# An antibody against a bacterial nucleotidyltransferase domain protein, variant by variant

Our starting design was an antibody Fv that sat across the N-terminal loop and first helix of its target, a bacterial polymerase beta nucleotidyltransferase domain-containing protein.

The starting design: VH: QVQLQQSGPRLVRPSQTLSLTCAISGDSITSDGYSWSWIRQSPSRGLEWLGRTIVYYGGLDDYAVSVKSRITVNPDTSRNQFTLQLNSVTPEDTALYYCARGGWGPGAPNNAFDYWGQGTLVTVSS VL: QSALTQPASVSGSPGQSITISCTGTSSVPRGYGFVSWYQQHPDKAPKVLLYEVSKRPSGVSSRFSGSKSGNTASLTISGLQAEDQADYHCSSIDSSGEIVFGGGTKLTVL

The target: MPRGLNVEPRHWNIIQAILMQEVPDREVRAFGSRVKASAKPHSDLDLVVMGDVALDIATQARLNDAFAESDLPWRVDVVDWATTSEAFRELIQQHTVVLQHGR

Co-folded model of the target and the binder:
């Protein structure tokens, strides 16, 4: 589990398994409260899939469905970097933790 | 060479606490990217992961649902070892107990166990 | 009741290839990126053969290979040898993120 990510070890296993299965070739980062000191027990996990090419609709749907069907006790919000505004990109970049480097 | 050496009693009475120790040589219990697990094996249940401690990350523990009310895995960084405590044992806890190193971080064999102790057959009976 | 199902036994002759399957139930739908395989000789601790489906640690023979398709992972042993006679276990994570093992497969070399 990457340093600075505030989740339980067993939940990290679930996150890692989903990312490796659904988007193995993309770098994925966490941002928001779970990478800051502000995480609460029920805080969402905010993810961003990095890259200049947007995820296709089928991949986005599978990724969202995988997290929704998982036993994670909080919501996982997935942002696509390629379609995100410059202003929001600046906010994301203030504090991130890399969860997967991509292949 | 990483080696895991187990020690502890082989006979435990019902309702008592099963305690085992795993001493690590050739590696540090604080090494980045590794976790330290207890796994048991019985004819009826096969291999069964019990729990782990993750010391390098600031001391996290993770326990199997089936035993989490009774188990503690404690690291001892000064002695480079970790222990299993399993409370309130019954004959169903009779098994061959292993300690094992597992991958946890980048570059490690994540969720796999690359070094195992020699095993300790623990019998729970009166 | 194992979340991972393996055949109880398989057999083969020296020089043949054999495959051992490891199939997840619906409770292990996302874990197949983390399938690992262990060889266990009688009275010995398990020894890791493969991790992350197909990655082979240093010192493990290239005769051992792994793959996955759908909910099934496979260990293939090529050029079967007498010393390959052992128990083989698969492992992954279940839907709650807990580490689980298959029931094991006894390989007999005839």
């Amino acid at each position: 589990m990457p340093r600075g990510l505030n989740v339980e070890p067993r939940h990290w296993n679930i996150i890692q398994a989903i990312l490796m299965q659904e988007v193995p070739d993309r770098e994925v980062r966490a941002f928001g409260s779970r990478v800051k000191a502000s995480a609460k027990p029920h805080s969402d996990l905010d993810l961003v899939v990095m890259g200049d090419v947007a995820l296709d609709i089928a991949t986005q749907a599978r990724l969202n469905d995988a997290f929704a069907e998982s036993d994670l006790p909080w919501r996982v919000d997935v942002v696509d970097w390629a379609t995100t505004s410059e202003a929001f990109r600046e906010l994301i970049q203030q504090h991130t933790v890399v969860l997967q480097h991509g292949r | 060479q990483v080696q895991l050496q187990q020690s502890g009693p082989r006979l435990v009475r019902p309702s008592q606490t099963l305690s085992l120790t795993c001493a690590i040589s050739g590696d540090s219990i604080t090494s980045d990217g590794y976790s330290w697990s207890w796994i048991r094996q019985s004819p009826s249940r096969g291999l069964e992961w019990l729990g782990r401690t993750i010391v390098y990350y600031g001391g996290l523990d993770d326990y199997a649902v089936s035993v989490k009310s009774r188990i503690t895995v404690n690291p001892d960084t000064s002695r480079n070892q970790f222990t299993l405590q399993l409370n309130s044992v019954t004959p169903e806890d009779t098994a061959l107990y292993y300690c094992a190193r597992g991958g946890w971080g980048p570059g490690a064999p994540n969720n796999a166990f690359d070094y195992w102790g020699q095993g300790t057959l623990v019998t729970v009976s009166s | 009741q194992s979340a991972l199902t393996q055949p109880a036994s398989v057999s083969g002759s020296p020089g043949q290839s054999i495959t051992i399957s490891c199939t997840g139930t619906s409770s292990v739908p996302r874990g197949y990126g983390f399938v690992s395989w262990y060889q266990q000789h009688p009275d010995k601790a398990p020894k890791v053969l493969l991790y992350e489906v197909s990655k082979r640690p240093s010192g493990v023979s290239s005769r051992f290979s792994g793959s996955k398709s759908g909910n099934t992972a496979s260990l293939t042993i090529s050029g079967l040898q007498a010393e390959d006679q052992a128990d083989y276990h698969c492992s992954s994570i279940d839907s709650s993120g807990e580490i689980v093992f298959g029931g094991g497969t006894k390989l007999t070399v005839l």

Every structure here was predicted, and every outcome computed at the modelled interface rather than measured. H: and L: mark the antibody's heavy and light chains, each numbered sequentially; target residues carry no prefix.

Along the target's loop, H:Y57 lay against M1 and R3, H:D32 formed a salt bridge with R3, and H:W104 nestled among M1, P9 and W12. On the helix, H:D62 and L:E98 both paired with R10. Further along, L:I93 rested on N13, the backbone of L:G97 hydrogen-bonded to that same residue, and L:F34 covered Q16, A17 and M20.

## 1. H:D32E and L:F34Y

With H:D32E and L:F34Y, the variant underperformed the starting design in silico and was dropped. It could not be placed reliably on the target. A longer acid may have fitted R3 poorly, or the added hydroxyl may have been unwelcome beside nonpolar A17 and M20.

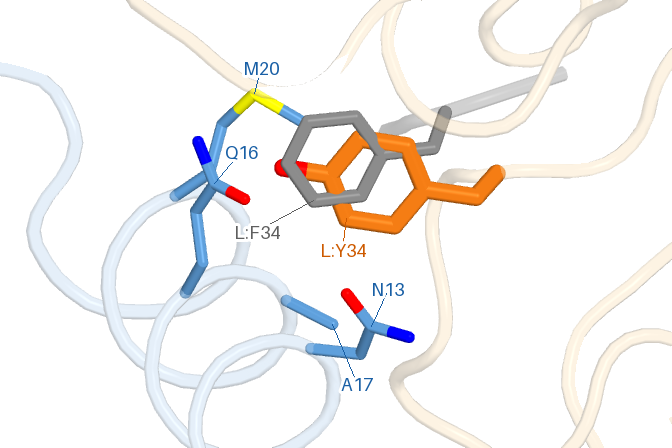
L:F34Y near N13, Q16, A17 and M20, with the old side chain gray, the new one orange and target residues blue. The close-ups each come from a single predicted structure, whose polar contacts are dashed; only those that persist from model to model count as bonds in the text.

## 2. L:G97R

L:G97R underperformed by a wide margin, so we stayed with the starting design. The glycine backbone had bonded to N13; with arginine, the model found no dependable pose. Glycine permits close approaches and unusual backbone angles, and either may have mattered here.

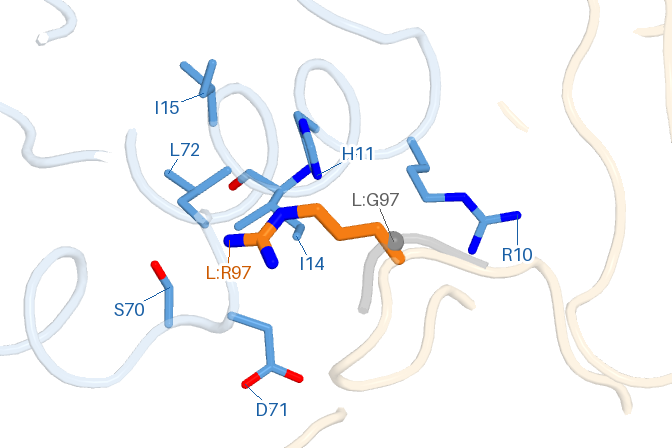
L:G97R, laid onto the earlier design's pose, near R10, H11, I14, I15, S70, D71 and L72.

## 3. L:F34Y and L:E98D

Pairing L:F34Y with L:E98D also underperformed, and neither edit was kept. The new pose was uncertain. Aspartate keeps glutamate's charge but has less reach, which may have strained the salt bridge to R10, though the tyrosine could equally have been responsible.

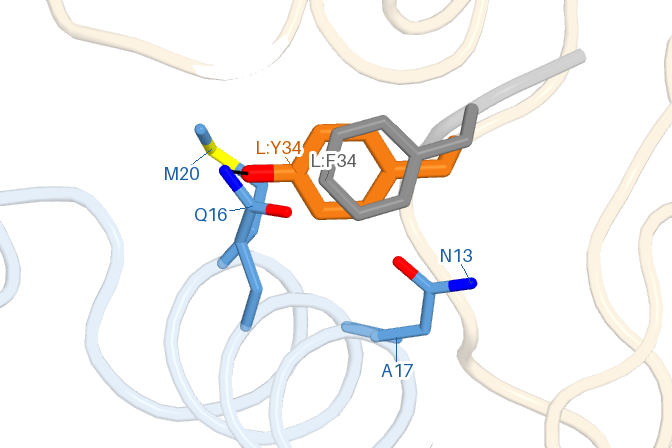
L:F34Y beside N13, Q16, A17 and M20.

## 4. H:R52H and L:Y32L

H:R52H with L:Y32L greatly outperformed the start in silico and became the best design so far. The direct contacts explained little: H:R52 had grazed P9 and N13, histidine grazed only P9, and neither residue at L:32 held a steady contact.

Elsewhere, H:Y56 gained a hydrogen bond to the M1 backbone, L:S96 gained one to R10, and H:P106 met L99. Perhaps the loops settled differently, but we cannot credit either edit alone.

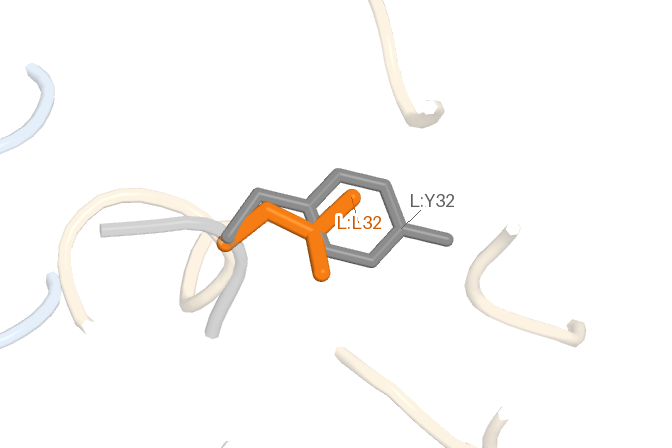
L:Y32L, with no target residue close enough to be drawn.

## 5. H:G58R and H:P106L

Next came H:G58R and H:P106L, which outperformed variant 4 and were both carried forward. Arginine made a hydrogen bond to N6, where glycine had offered no stable contact. H:P106 had rested against P2, L99 and H101; leucine lay against V98, L99 and H101, plausibly suiting that hydrophobic stretch of strand. H:Y57 also exchanged its P2 contact for packing and a hydrogen bond at G4.

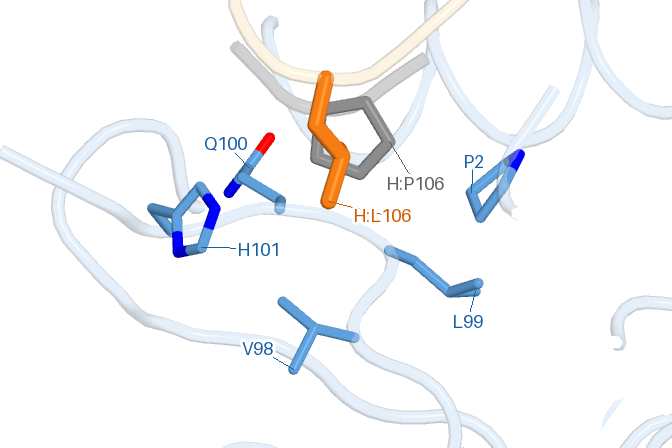
H:P106L with P2, V98, L99, Q100 and H101.

## 6. L:R30K and L:S96H

The variant carrying L:R30K and L:S96H roughly matched variant 5, which stayed in place. L:R30 had leaned on D65 and A66 and formed a salt bridge with E69, whereas lysine merely brushed Q21. At L:96, a hydrogen bond to R10 gave way to one to D71, while L:S95 lost its own bond to D71. Either these changes offset each other or the contacts counted for little.

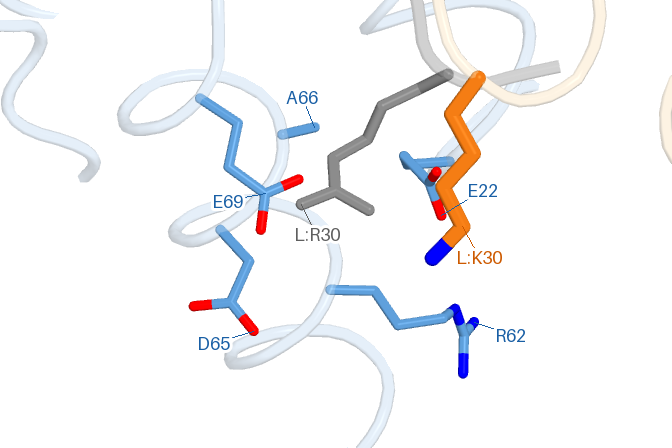
L:R30K with E22, R62, D65, A66 and E69.

## 7. L:I99F

On its own, L:I99F outperformed variant 5, giving us a new best design so far. Both side chains only skimmed N13, so direct contact did not explain the gain. Neighbouring L:E98 now pressed against R10, while H:W104 lost a backbone hydrogen bond to W12, and packing disappeared between H:N110 and Q16 and between L:E52 and M20. The larger ring may have acted indirectly, by bracing its loop.

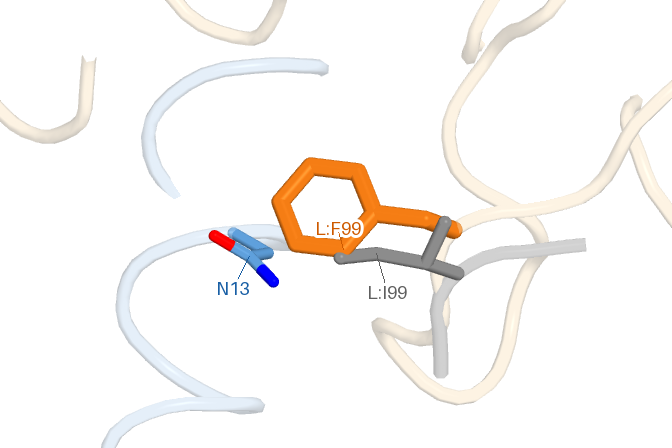
L:I99F next to N13.

## 8. L:S95A and L:G97K

Together, L:S95A and L:G97K underperformed variant 7 severely and were discarded. The antibody adopted a different pose. L:S95's faint contacts with I14 and D71 vanished, and in place of glycine's bond to N13, lysine met H42 and paired with D44. That new salt bridge apparently could not make up for leaving the original arrangement.

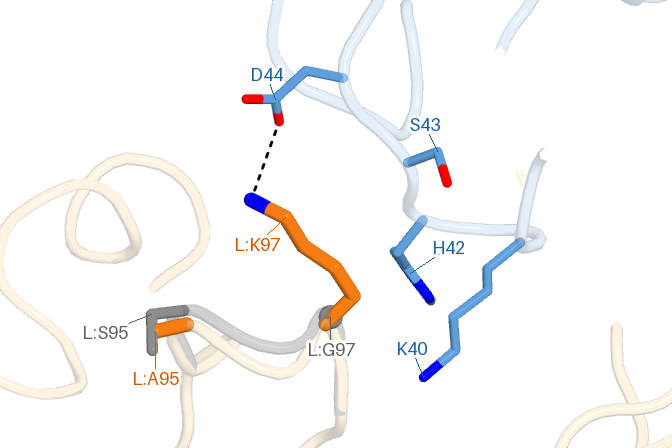
L:G97K and L:S95A, with the earlier binder laid onto the variant's pose, near K40, H42, S43 and D44.

## 9. H:L106T and L:S96K

H:L106T plus L:S96K performed about level with variant 7 and was not adopted. Threonine gave up leucine's contacts with P2, V98, L99 and H101, and L:R30 lost a salt bridge to E22. Lysine preserved the bond from L:96 to R10, which ran through the antibody's backbone. The level outcome suggested that the leucine's packing was dispensable, unless lysine somehow compensated.

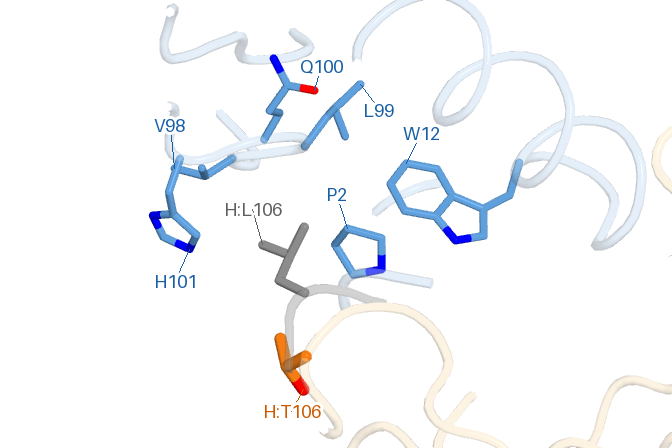
H:L106T with P2, W12, V98, L99, Q100 and H101.

## 10. H:D32K and L:G97Y

With H:D32K and L:G97Y, the design heavily underperformed variant 7 and was set aside. No trustworthy pose emerged. One edit put a positive charge where an acid had paired with R3; the other put a bulky ring where glycine had approached N13. Either could have sufficed.

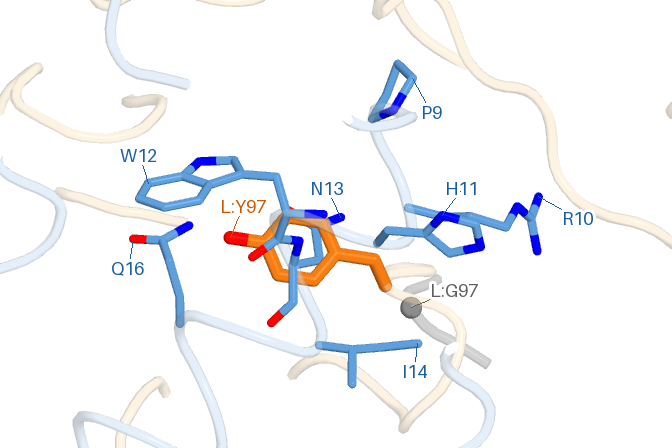
L:G97Y, laid onto the earlier design's pose, near P9 through I14 and Q16.

## 11. L:F34Y and L:I93R

The combination of L:F34Y and L:I93R underperformed sharply, leaving variant 7 ahead. The complex was too uncertain to read new contacts from. Isoleucine had fitted against N13, where a long, charged arginine may have lacked room, but the accompanying edit over Q16, A17 and M20 kept us from assigning blame.

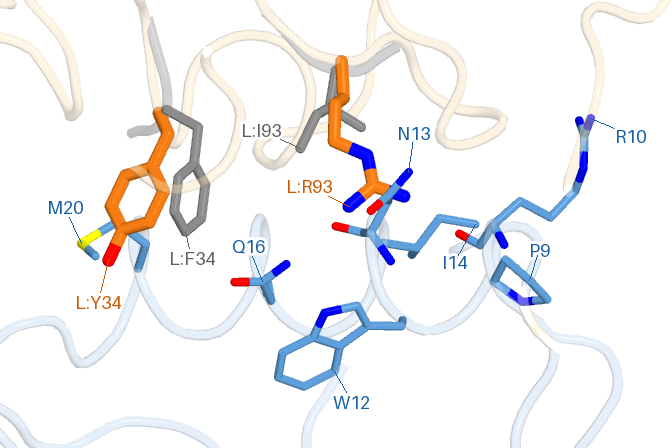
L:F34Y and L:I93R, laid onto the earlier design's pose, near P9, R10, W12, N13, I14, Q16 and M20.

## 12. L:G97A

L:G97A alone greatly underperformed variant 7 in silico and was rejected. Adding just a methyl group where the backbone had bonded to N13 left no credible pose. This position probably needed glycine's small size or backbone freedom, a reading that also fitted the arginine, lysine and tyrosine variants.

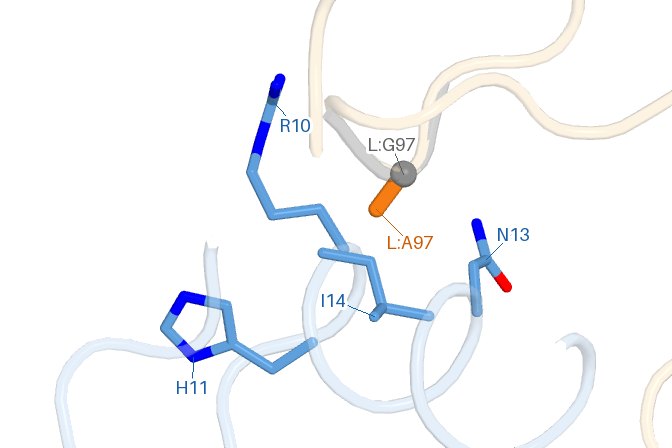
L:G97A, laid onto the earlier design's pose, near R10, H11, N13 and I14.

## 13. L:F34H and L:S96G

L:F34H with L:S96G underperformed, so we kept variant 7. Histidine held on to A17 and M20 but lost Q16. Glycine lost the backbone bond to R10, retaining only glancing contacts with R10, I14 and D71. Contacts regained elsewhere, with N6, W12 and M20, did not close the gap. A smaller, more polar ring or a looser loop could have been the cause.

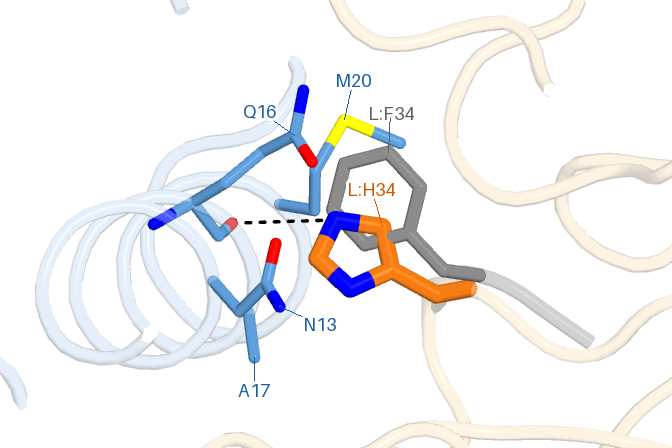
L:F34H beside N13, Q16, A17 and M20.

## 14. H:Y56E and H:Y57L

Introducing H:Y56E and H:Y57L gave a design that underperformed variant 7 by far and went no further. H:Y56 had hydrogen-bonded to M1 and R3, while H:Y57 had covered M1, R3 and L5 and bonded to L5 and N6. Glutamate made no lasting contact, and leucine scarcely reached M1. H:D62 also lost its P9 contact and its bond to the R10 backbone. The tyrosines, combining broad rings with hydroxyls, seemed well suited to this exposed loop.

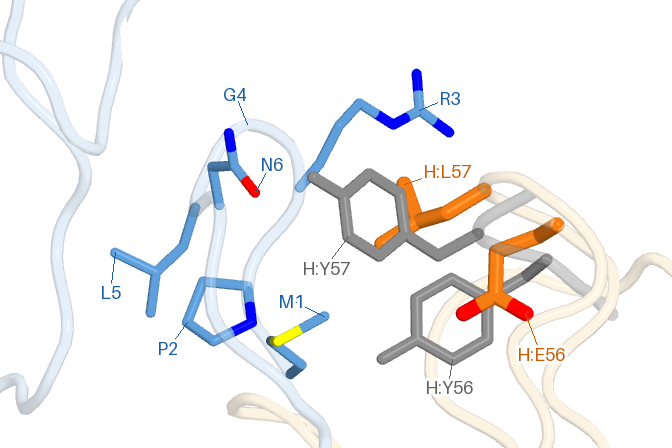
H:Y56E and H:Y57L along M1, P2, R3, G4, L5 and N6.

## 15. H:H52D

The single edit H:H52D underperformed variant 7 in silico and was not retained. Histidine's light touch on P9 disappeared, although H:W104 regained its backbone bond to W12. Such small changes hardly explained the result. Since arginine had also belonged to a poorer design, this site may have preferred a largely neutral residue.

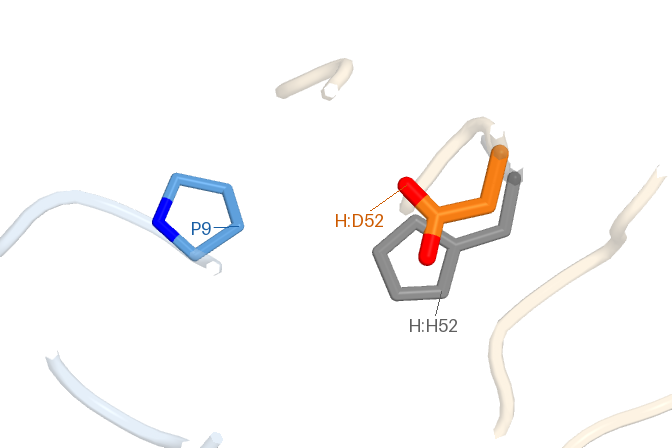
H:H52D near P9.

## The resulting design and what the target wants

Variant 7 was the best overall, far outperforming the start in silico with a confidently predicted interface. It carried H:R52H, H:G58R, H:P106L, L:Y32L and L:I99F.

Its sequence: VH: QVQLQQSGPRLVRPSQTLSLTCAISGDSITSDGYSWSWIRQSPSRGLEWLGHTIVYYRGLDDYAVSVKSRITVNPDTSRNQFTLQLNSVTPEDTALYYCARGGWGLGAPNNAFDYWGQGTLVTVSS VL: QSALTQPASVSGSPGQSITISCTGTSSVPRGLGFVSWYQQHPDKAPKVLLYEVSKRPSGVSSRFSGSKSGNTASLTISGLQAEDQADYHCSSIDSSGEFVFGGGTKLTVL

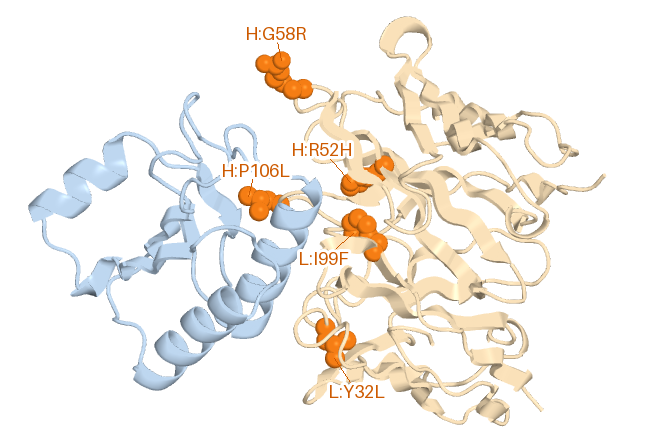
The whole final complex, with the target pale blue, the binder pale orange and side chains that differ from the start as orange spheres.

The predictions favored a binder that held both the N-terminal loop and the first helix. On the loop, that meant tyrosines at H:56 and H:57, aspartate at H:32 facing R3, and H:W104, never edited, spanning M1, P9 and W12. On the helix, it meant the acids H:D62 and L:E98 around R10, hydrophobic L:I93 against N13, and phenylalanine at L:34 over A17 and M20. Those preferences rested on contacts and paired edits.

Single edits gave firmer guidance: phenylalanine over isoleucine at L:99, histidine over aspartate at H:52 and, above all, glycine at L:97. L:30, L:96 and H:106 appeared more forgiving. The favored designs avoided any side chain at L:97, polar rings at L:34, positive charge at H:32 or L:93, and the loss of the two tyrosines along the target's loop.